The target was the CutA1 divalent ion tolerance protein from Nitratidesulfovibrio.

Target sequence: MAVIVYMTAPNPEEAERIGRILVERRLAACVNVLGSIRSIYHWAGDIQTETETAFIAKTTDALVPALTEAVLQLHPYEVPCVATLPITGGSAAFLGWIDEVTRKEP

Starting nanobody, numbered sequentially: QVQLVESGGGLVQAGGSLRLSCAASGSSVEYYNIGWYRQAPGKQRELVAAIFRDGDTIYADSVKGRFTLSRDNAKNTVYLQMNSLKPEDTAVYYCNVLGDGEYWGQGTQVTVSS

Here is the predicted structure of the unmutated complex.
Amino acid sequence: MAVIVYMTAPNPEEAERIGRILVERRLAACVNVLGSIRSIYHWAGDIQTETETAFIAKTTDALVPALTEAVLQLHPYEVPCVATLPITGGSAAFLGWIDEVTRKEP
Amino acid sequence: QVQLVESGGGLVQAGGSLRLSCAASGSSVEYYNIGWYRQAPGKQRELVAAIFRDGDTIYADSVKGRFTLSRDNAKNTVYLQMNSLKPEDTAVYYCNVLGDGEYWGQGTQVTVSS
């Protein structure tokens, strides 16, 4: 099953670095770096506001555990955002392409 | 198409060691990203560790520092060295190509007694 993995990074350079590695390792079919976001969240008893970069990976549910561990090891944050959303439908050719590129069989 | 067969499981006392083997046939193991997974009764299968084609490895937090992956291309085999075993490591262990959620081998049982 195809999934979108939503992630954030402190800046676009880190998002691109992580994204390139995910694609090179075939943990993701593609990565989109979406751009600047304003993050508002609870931390250490206060509400924080930060500028971050959002990015997504398109991959399969079977690869999510490996993708997640890879991101945790690559990411500069102690608790990086890595969250999965199911793709419930879409063009068959595109969904098939995700599966094909991430399988990388001989 | 690569075929993978797990072996090396057994019964061991807490604190002991085992080495699991993931033997490949039909293709060279070096062409694949290989993951080890485990499943305890009534629980979901979880990733334990993975070795990428370039030789880099990742490990689940629960096993970091205790388990080590390696690949021997001459023997066409990936090994999972498991040290300092705990009862919580008791499970059936499977190796598979990363991302292949549909085809699983028989697995190899690891039982750690206290």

All structures and outcomes here were predicted by computation, and none was measured.

The first variant put histidine in place of Tyr32, methionine in place of Phe52 and alanine in place of Gly101. Tyr32, in CDR1, had packed against the target's Glu105 and Pro106, and Phe52, in CDR2, against its Arg25 and Leu27. Gly101, in CDR3, had only grazed its Ala62. Predicted binding dropped, and no reliable pose emerged. Shrinking one ring and removing another may have cost packing.

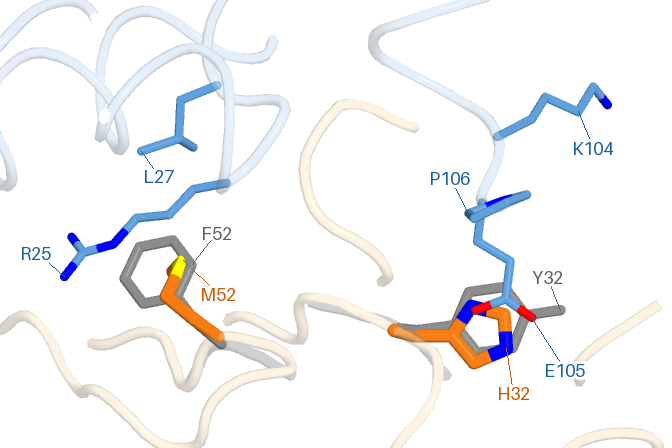
Methionine 52 and histidine 32 near the target's Arg25, Leu27, Glu105 and Pro106, with old side chains gray, new ones orange and target residues blue. Throughout, dashed lines are the polar contacts of just the one model drawn; the text counts only contacts that most of the models share.

Again from the starting design came asparagine in place of Tyr32, leucine in place of Phe52 and tryptophan in place of Tyr59, a CDR2 residue that had brushed the target's Glu69 and Gln73. This binder was predicted to stick far worse, with no dependable placement. The same two aromatic contacts had been altered, though the bulky tryptophan could also have contributed.

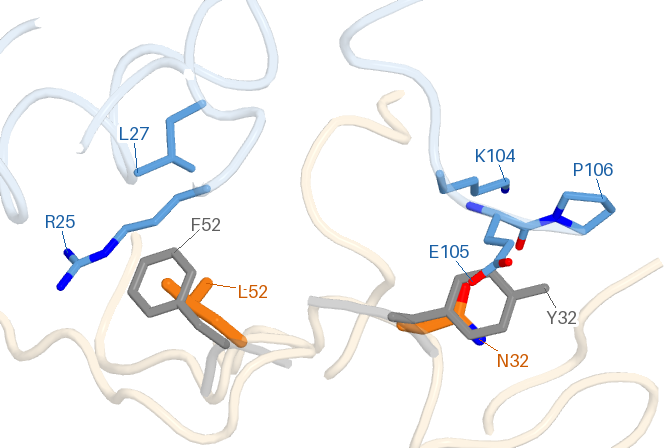
Asparagine 32 and leucine 52 near the target's Arg25, Leu27, Glu105 and Pro106.

Next came serine in place of Tyr32, threonine in place of Asp56 and proline in place of Ile58. In CDR2, Asp56 had formed a salt bridge with the target's Arg25, while Ile58 lay against its helical Ala66, Glu69 and Ala70. The modelled interface weakened greatly, leaving the pose uncertain. Threonine cannot supply a negative charge, and proline may have distorted the binder's backbone.

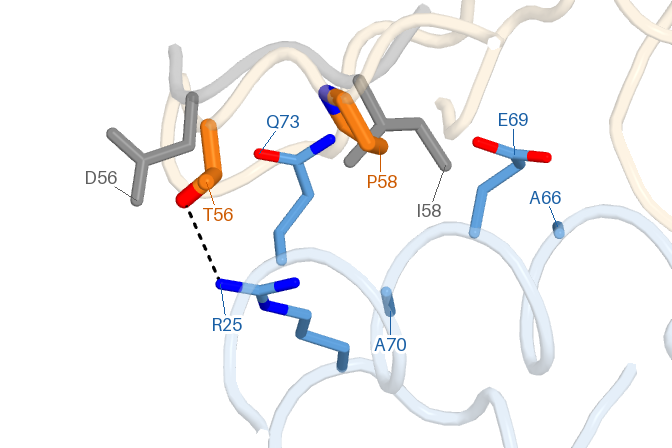
Proline 58 and threonine 56 near the target's Arg25, Ala66, Glu69 and Ala70.

Another variant carried phenylalanine in place of Asn33, leucine in place of Ile58 and threonine in place of Glu102. Asn33, in CDR1, had hydrogen-bonded to the backbone of the target's Arg25, and Glu102, in CDR3, had skimmed its Arg103. Binding was predicted to be much looser, and the complex was poorly defined. Phenylalanine's side chain cannot make that hydrogen bond, and leucine's different branching may have fitted the helix less well.

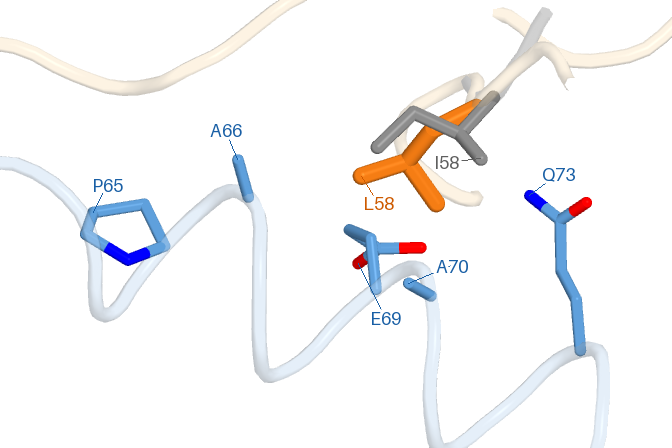
Leucine 58, overlaid on the earlier pose, near the target's Ala66, Glu69 and Ala70.

Serine was then put in place of each of Tyr59, Gly99 and Gly101. The two CDR3 glycines had made only faint contact, both with the target's Ala62 and Gly99 also with its Leu63. Predicted binding rose, making this the best design so far, and all three serines were carried forward. Ser59 made a backbone hydrogen bond to the target's Gln73, Ser99 packed against its Leu63 and Arg103, and Ser101 rested on its Ala62. Small side chains plausibly filled gaps that glycine had left, although no single serine could be credited.

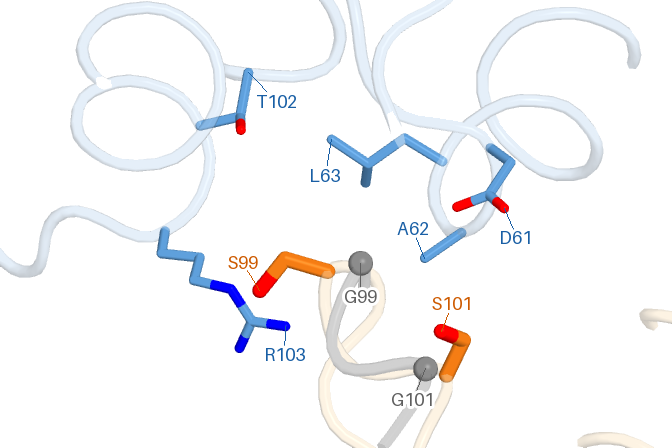
Serines 99 and 101 near the target's Ala62, Leu63 and Arg103.

To this design were added aspartate in place of Ser27, leucine in place of Phe52 and glutamate in place of Leu98. Ser27, in CDR1, had no lasting contact, while Leu98, in CDR3, had packed against the target's Ala66. The binder was expected to hold far less well than the best design so far, and could not be placed reliably. A charge against alanine's methyl group would give up water without gaining a partner, which may have compounded the loss of the Phe52 ring.

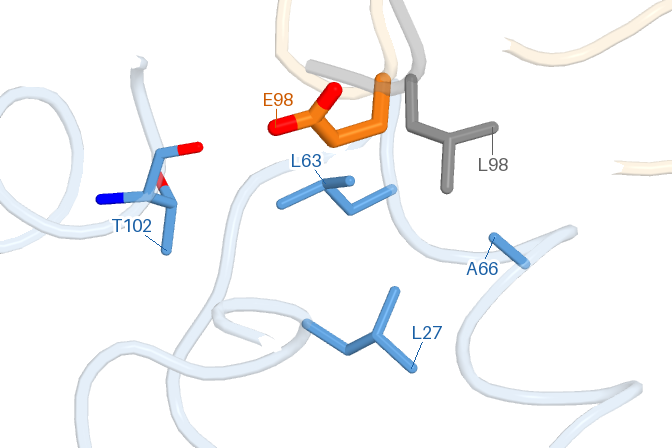
Glutamate 98 near the target's Leu27, Leu63 and Ala66.

The next variant had glutamate in place of Asp56, arginine in place of Ser59 and tyrosine in place of Leu98. These residues had contacted the target's Arg25, Gln73 and Ala66, respectively. The model gave a much weaker interface with no settled pose. Every replacement was larger, so crowding was plausible, and glutamate's extra carbon could have misaligned the salt bridge despite keeping the charge.

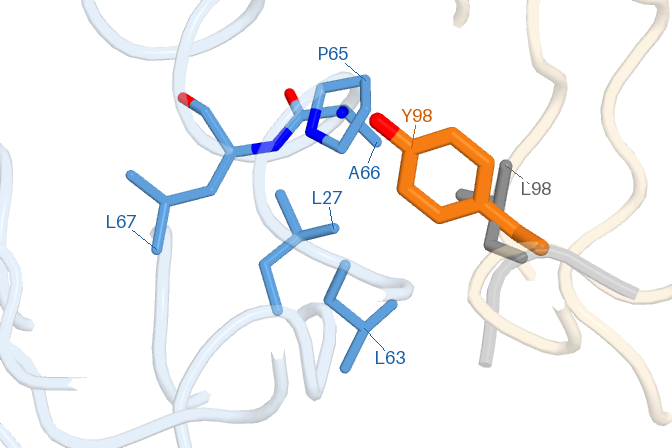
Tyrosine 98, overlaid on the earlier pose, near the target's Leu63, Pro65 and Ala66.

Leucine in place of Tyr31 was combined with tyrosine in place of Phe52 and glutamine in place of Leu98. Tyr31, in CDR1, had leaned on the target's Pro106. Predicted binding was far looser, and the binding mode was unclear. Positions 52 and 98 both gained polar groups, which may have suited the target's nonpolar Leu27 and Ala66 poorly.

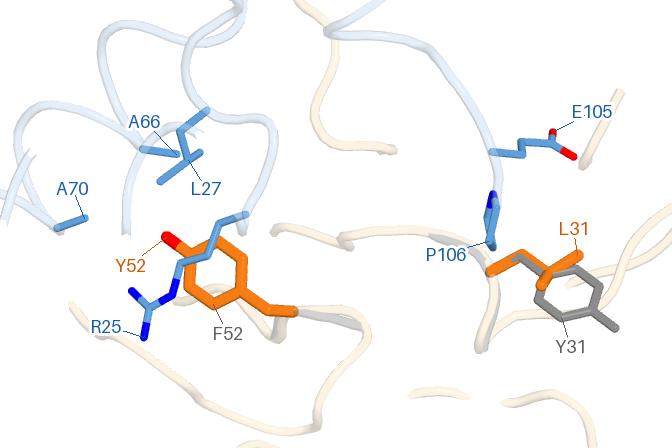
Leucine 31 and tyrosine 52, overlaid on the earlier pose, near the target's Arg25, Leu27 and Pro106.

Tyrosine in place of Phe52 was also tried with leucine in place of Tyr32 and phenylalanine in place of Leu98. In the best design so far, Tyr32 only just reached the target's Glu105. Computed binding fell sharply, without a trustworthy pose. Position 98 had stayed hydrophobic, so shape may have mattered there too, though either accompanying mutation could have been responsible.

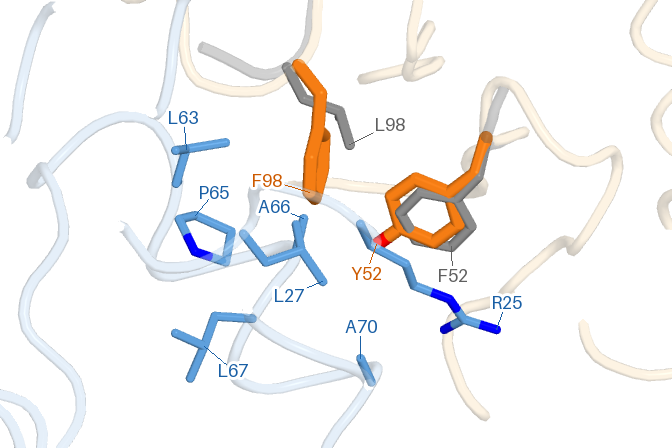
Phenylalanine 98 and tyrosine 52, overlaid on the earlier pose, near the target's Arg25, Leu27 and Ala66.

A further variant placed asparagine in place of Tyr32, tyrosine in place of Asn33 and asparagine in place of Leu98, residues that had met the target's Glu105, Arg25 backbone and Ala66. It was predicted to stick far worse, and its orientation was unresolved. A large ring probably could not reproduce Asn33's close hydrogen bond, while asparagine offered the alanine little nonpolar surface.

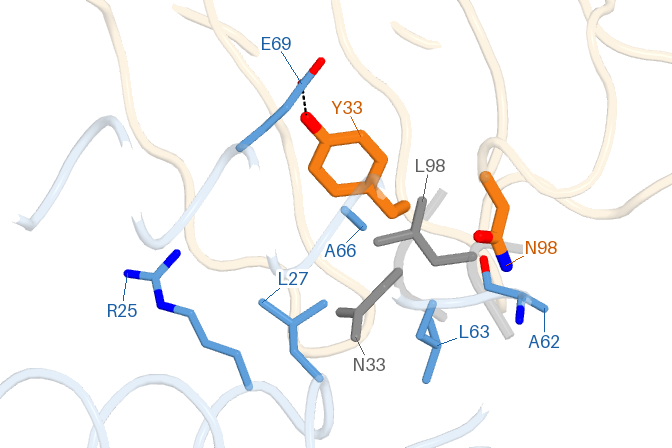
Asparagine 98 and tyrosine 33 near the target's Arg25, Leu27 and Ala66.

Then came valine in place of Tyr31, arginine in place of Tyr32 and isoleucine in place of Ser99. The tyrosines had faced the target's Pro106 and Glu105, and the serine its Leu63 and Arg103. The predicted interface weakened severely, and no convincing complex formed. Isoleucine may have been too bulky for the serine's space, or valine too short to reach the proline, but the three effects could not be separated.

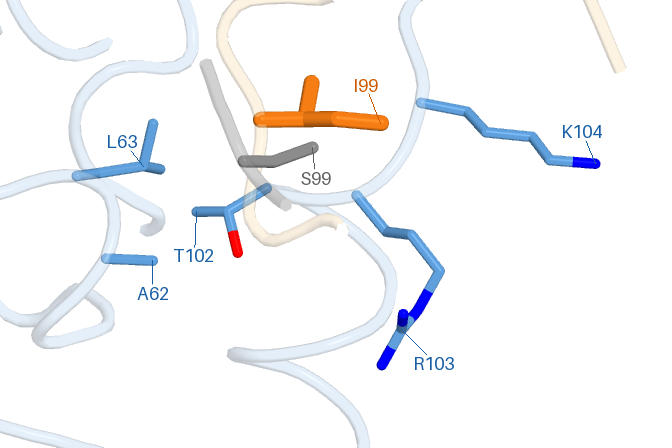
Isoleucine 99 near the target's Ala62, Leu63 and Arg103.

Glutamate in place of Asn33 was paired with lysine in place of Arg53 and valine in place of Ser99. Arg53, in CDR2, had sat near the like charge of the target's Arg26. Binding was expected to be much looser, with the pose in doubt. Lysine kept the positive charge, glutamate could not donate a hydrogen bond to the target's backbone as asparagine can, and branched valine may have crowded position 99.

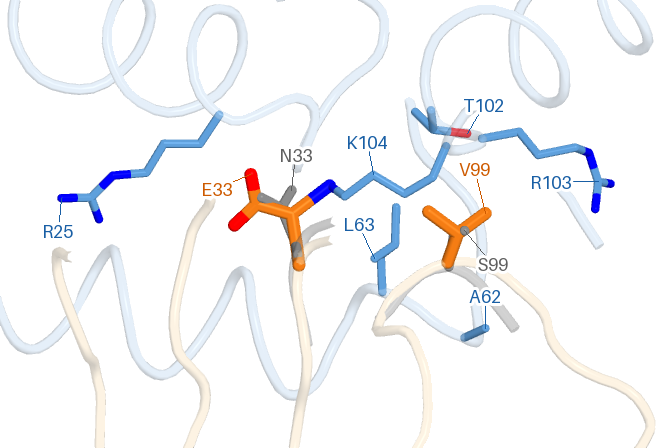
Valine 99 and glutamate 33 near the target's Arg25, Leu63 and Arg103.

Another combination was aspartate in place of Tyr32, tyrosine in place of Asn33 and phenylalanine in place of Leu98, again opposite the target's Glu105, Arg25 and Ala66. Predicted binding dropped steeply, and no clear pose was found. Aspartate may have repelled the glutamate, and both aromatic replacements had already appeared in poorly ranked variants.

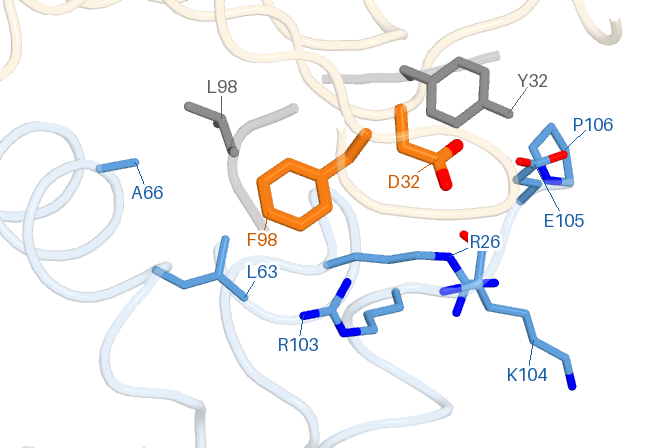
Phenylalanine 98 and aspartate 32, overlaid on the earlier pose, near the target's Ala66, Glu105 and Pro106.

Leucine in place of Arg53 was tried alongside lysine in place of Leu98 and valine in place of Ser99. The old residues had neighboured the target's Arg26, Ala66, and Leu63 with Arg103, respectively. In the model this binder held far worse and lacked a credible placement. Any relief from removing the like charge was perhaps outweighed by charge and bulk in CDR3.

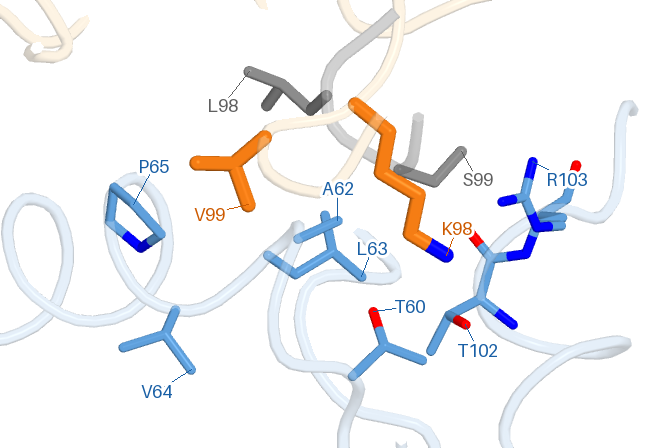
Valine 99 and lysine 98, overlaid on the earlier pose, near the target's Ala62, Leu63 and Arg103.

The following variant had lysine in place of Tyr31, arginine in place of Tyr32 and aspartate in place of Glu102. The tyrosines had lain by the target's Pro106 and Glu105, while Glu102 by now had no consistent contact. The modelled interface strengthened greatly, and all three mutations were kept in the new best design so far. Lys31 still packed on the target's Pro106, Arg32 packed on both residues and formed a salt bridge with Glu105, and Asp102 grazed Arg103. The binder's Phe52 also gained contact with the target's Ala70, and its Arg53 with Arg25 and Arg26.

Long, positive side chains seemed to suit this acidic end of the target, supplying both packing and charge. Yet Arg32 had fared badly alongside Val31 and Ile99, so any benefit evidently depended on the accompanying residues.

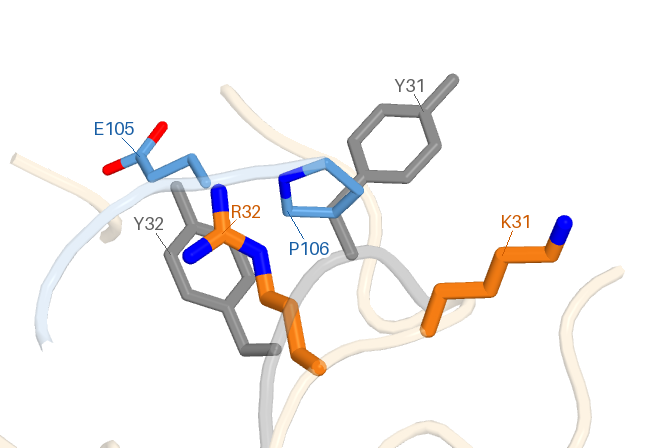
Arginine 32 and lysine 31 near the target's Glu105 and Pro106.

Building on this, a variant put glutamate in place of Asp54, phenylalanine in place of Ile58 and asparagine in place of Ser99. Asp54, in CDR2, had packed and formed a salt bridge with the target's Arg25, and Ile58 had covered its Ala66, Glu69 and Gln73. Ser99 had added a backbone hydrogen bond to its packing on the target's Arg103. Predicted binding was far looser than for the best design so far, with no secure pose. Enlarging three closely fitted residues probably disturbed the fit.

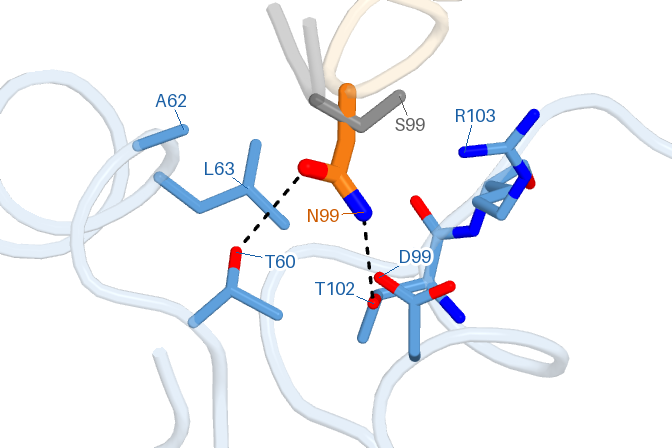
Asparagine 99 near the target's Ala62, Leu63 and Arg103.

The best design overall therefore carried Lys31, Arg32, Ser59, Ser99, Ser101 and Asp102. It was predicted to bind far better than the start, with a confidently modelled interface.

Final nanobody: QVQLVESGGGLVQAGGSLRLSCAASGSSVEKRNIGWYRQAPGKQRELVAAIFRDGDTISADSVKGRFTLSRDNAKNTVYLQMNSLKPEDTAVYYCNVLSDSDYWGQGTQVTVSS

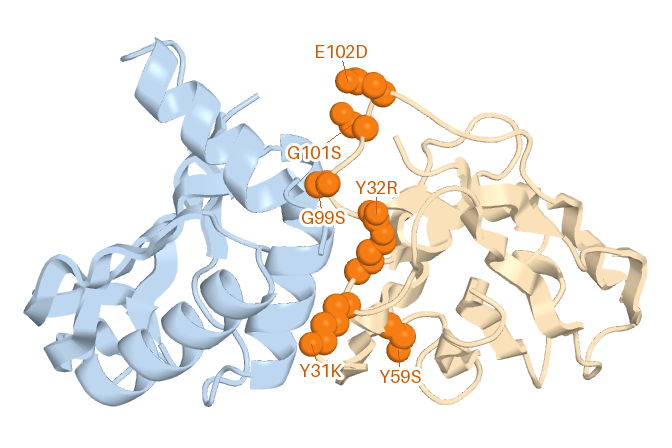
The whole final complex, with the target pale blue, the binder pale orange and side chains that differ from the start as orange spheres.

The predictions favored a binder that surrounded the target's Arg25 with a hydrogen bond from Asn33, packing from Phe52 and Arg53, and salt bridges from Asp54 and Asp56. Along the target's helix around Ala66, they favored aliphatic side chains at binder positions 47, 58 and 98. They also favored a small serine at 99 against the target's Leu63 and Arg103, and long, positive residues at 31 and 32 against its Glu105 and Pro106.

They disfavored variants with charged, polar or aromatic replacements for the binder's Leu98, anything larger than serine at 99, or any tested replacement of Asn33, Phe52, Asp56 or Ile58. Because mutations always came in threes, these preferences described combinations more firmly than single residues.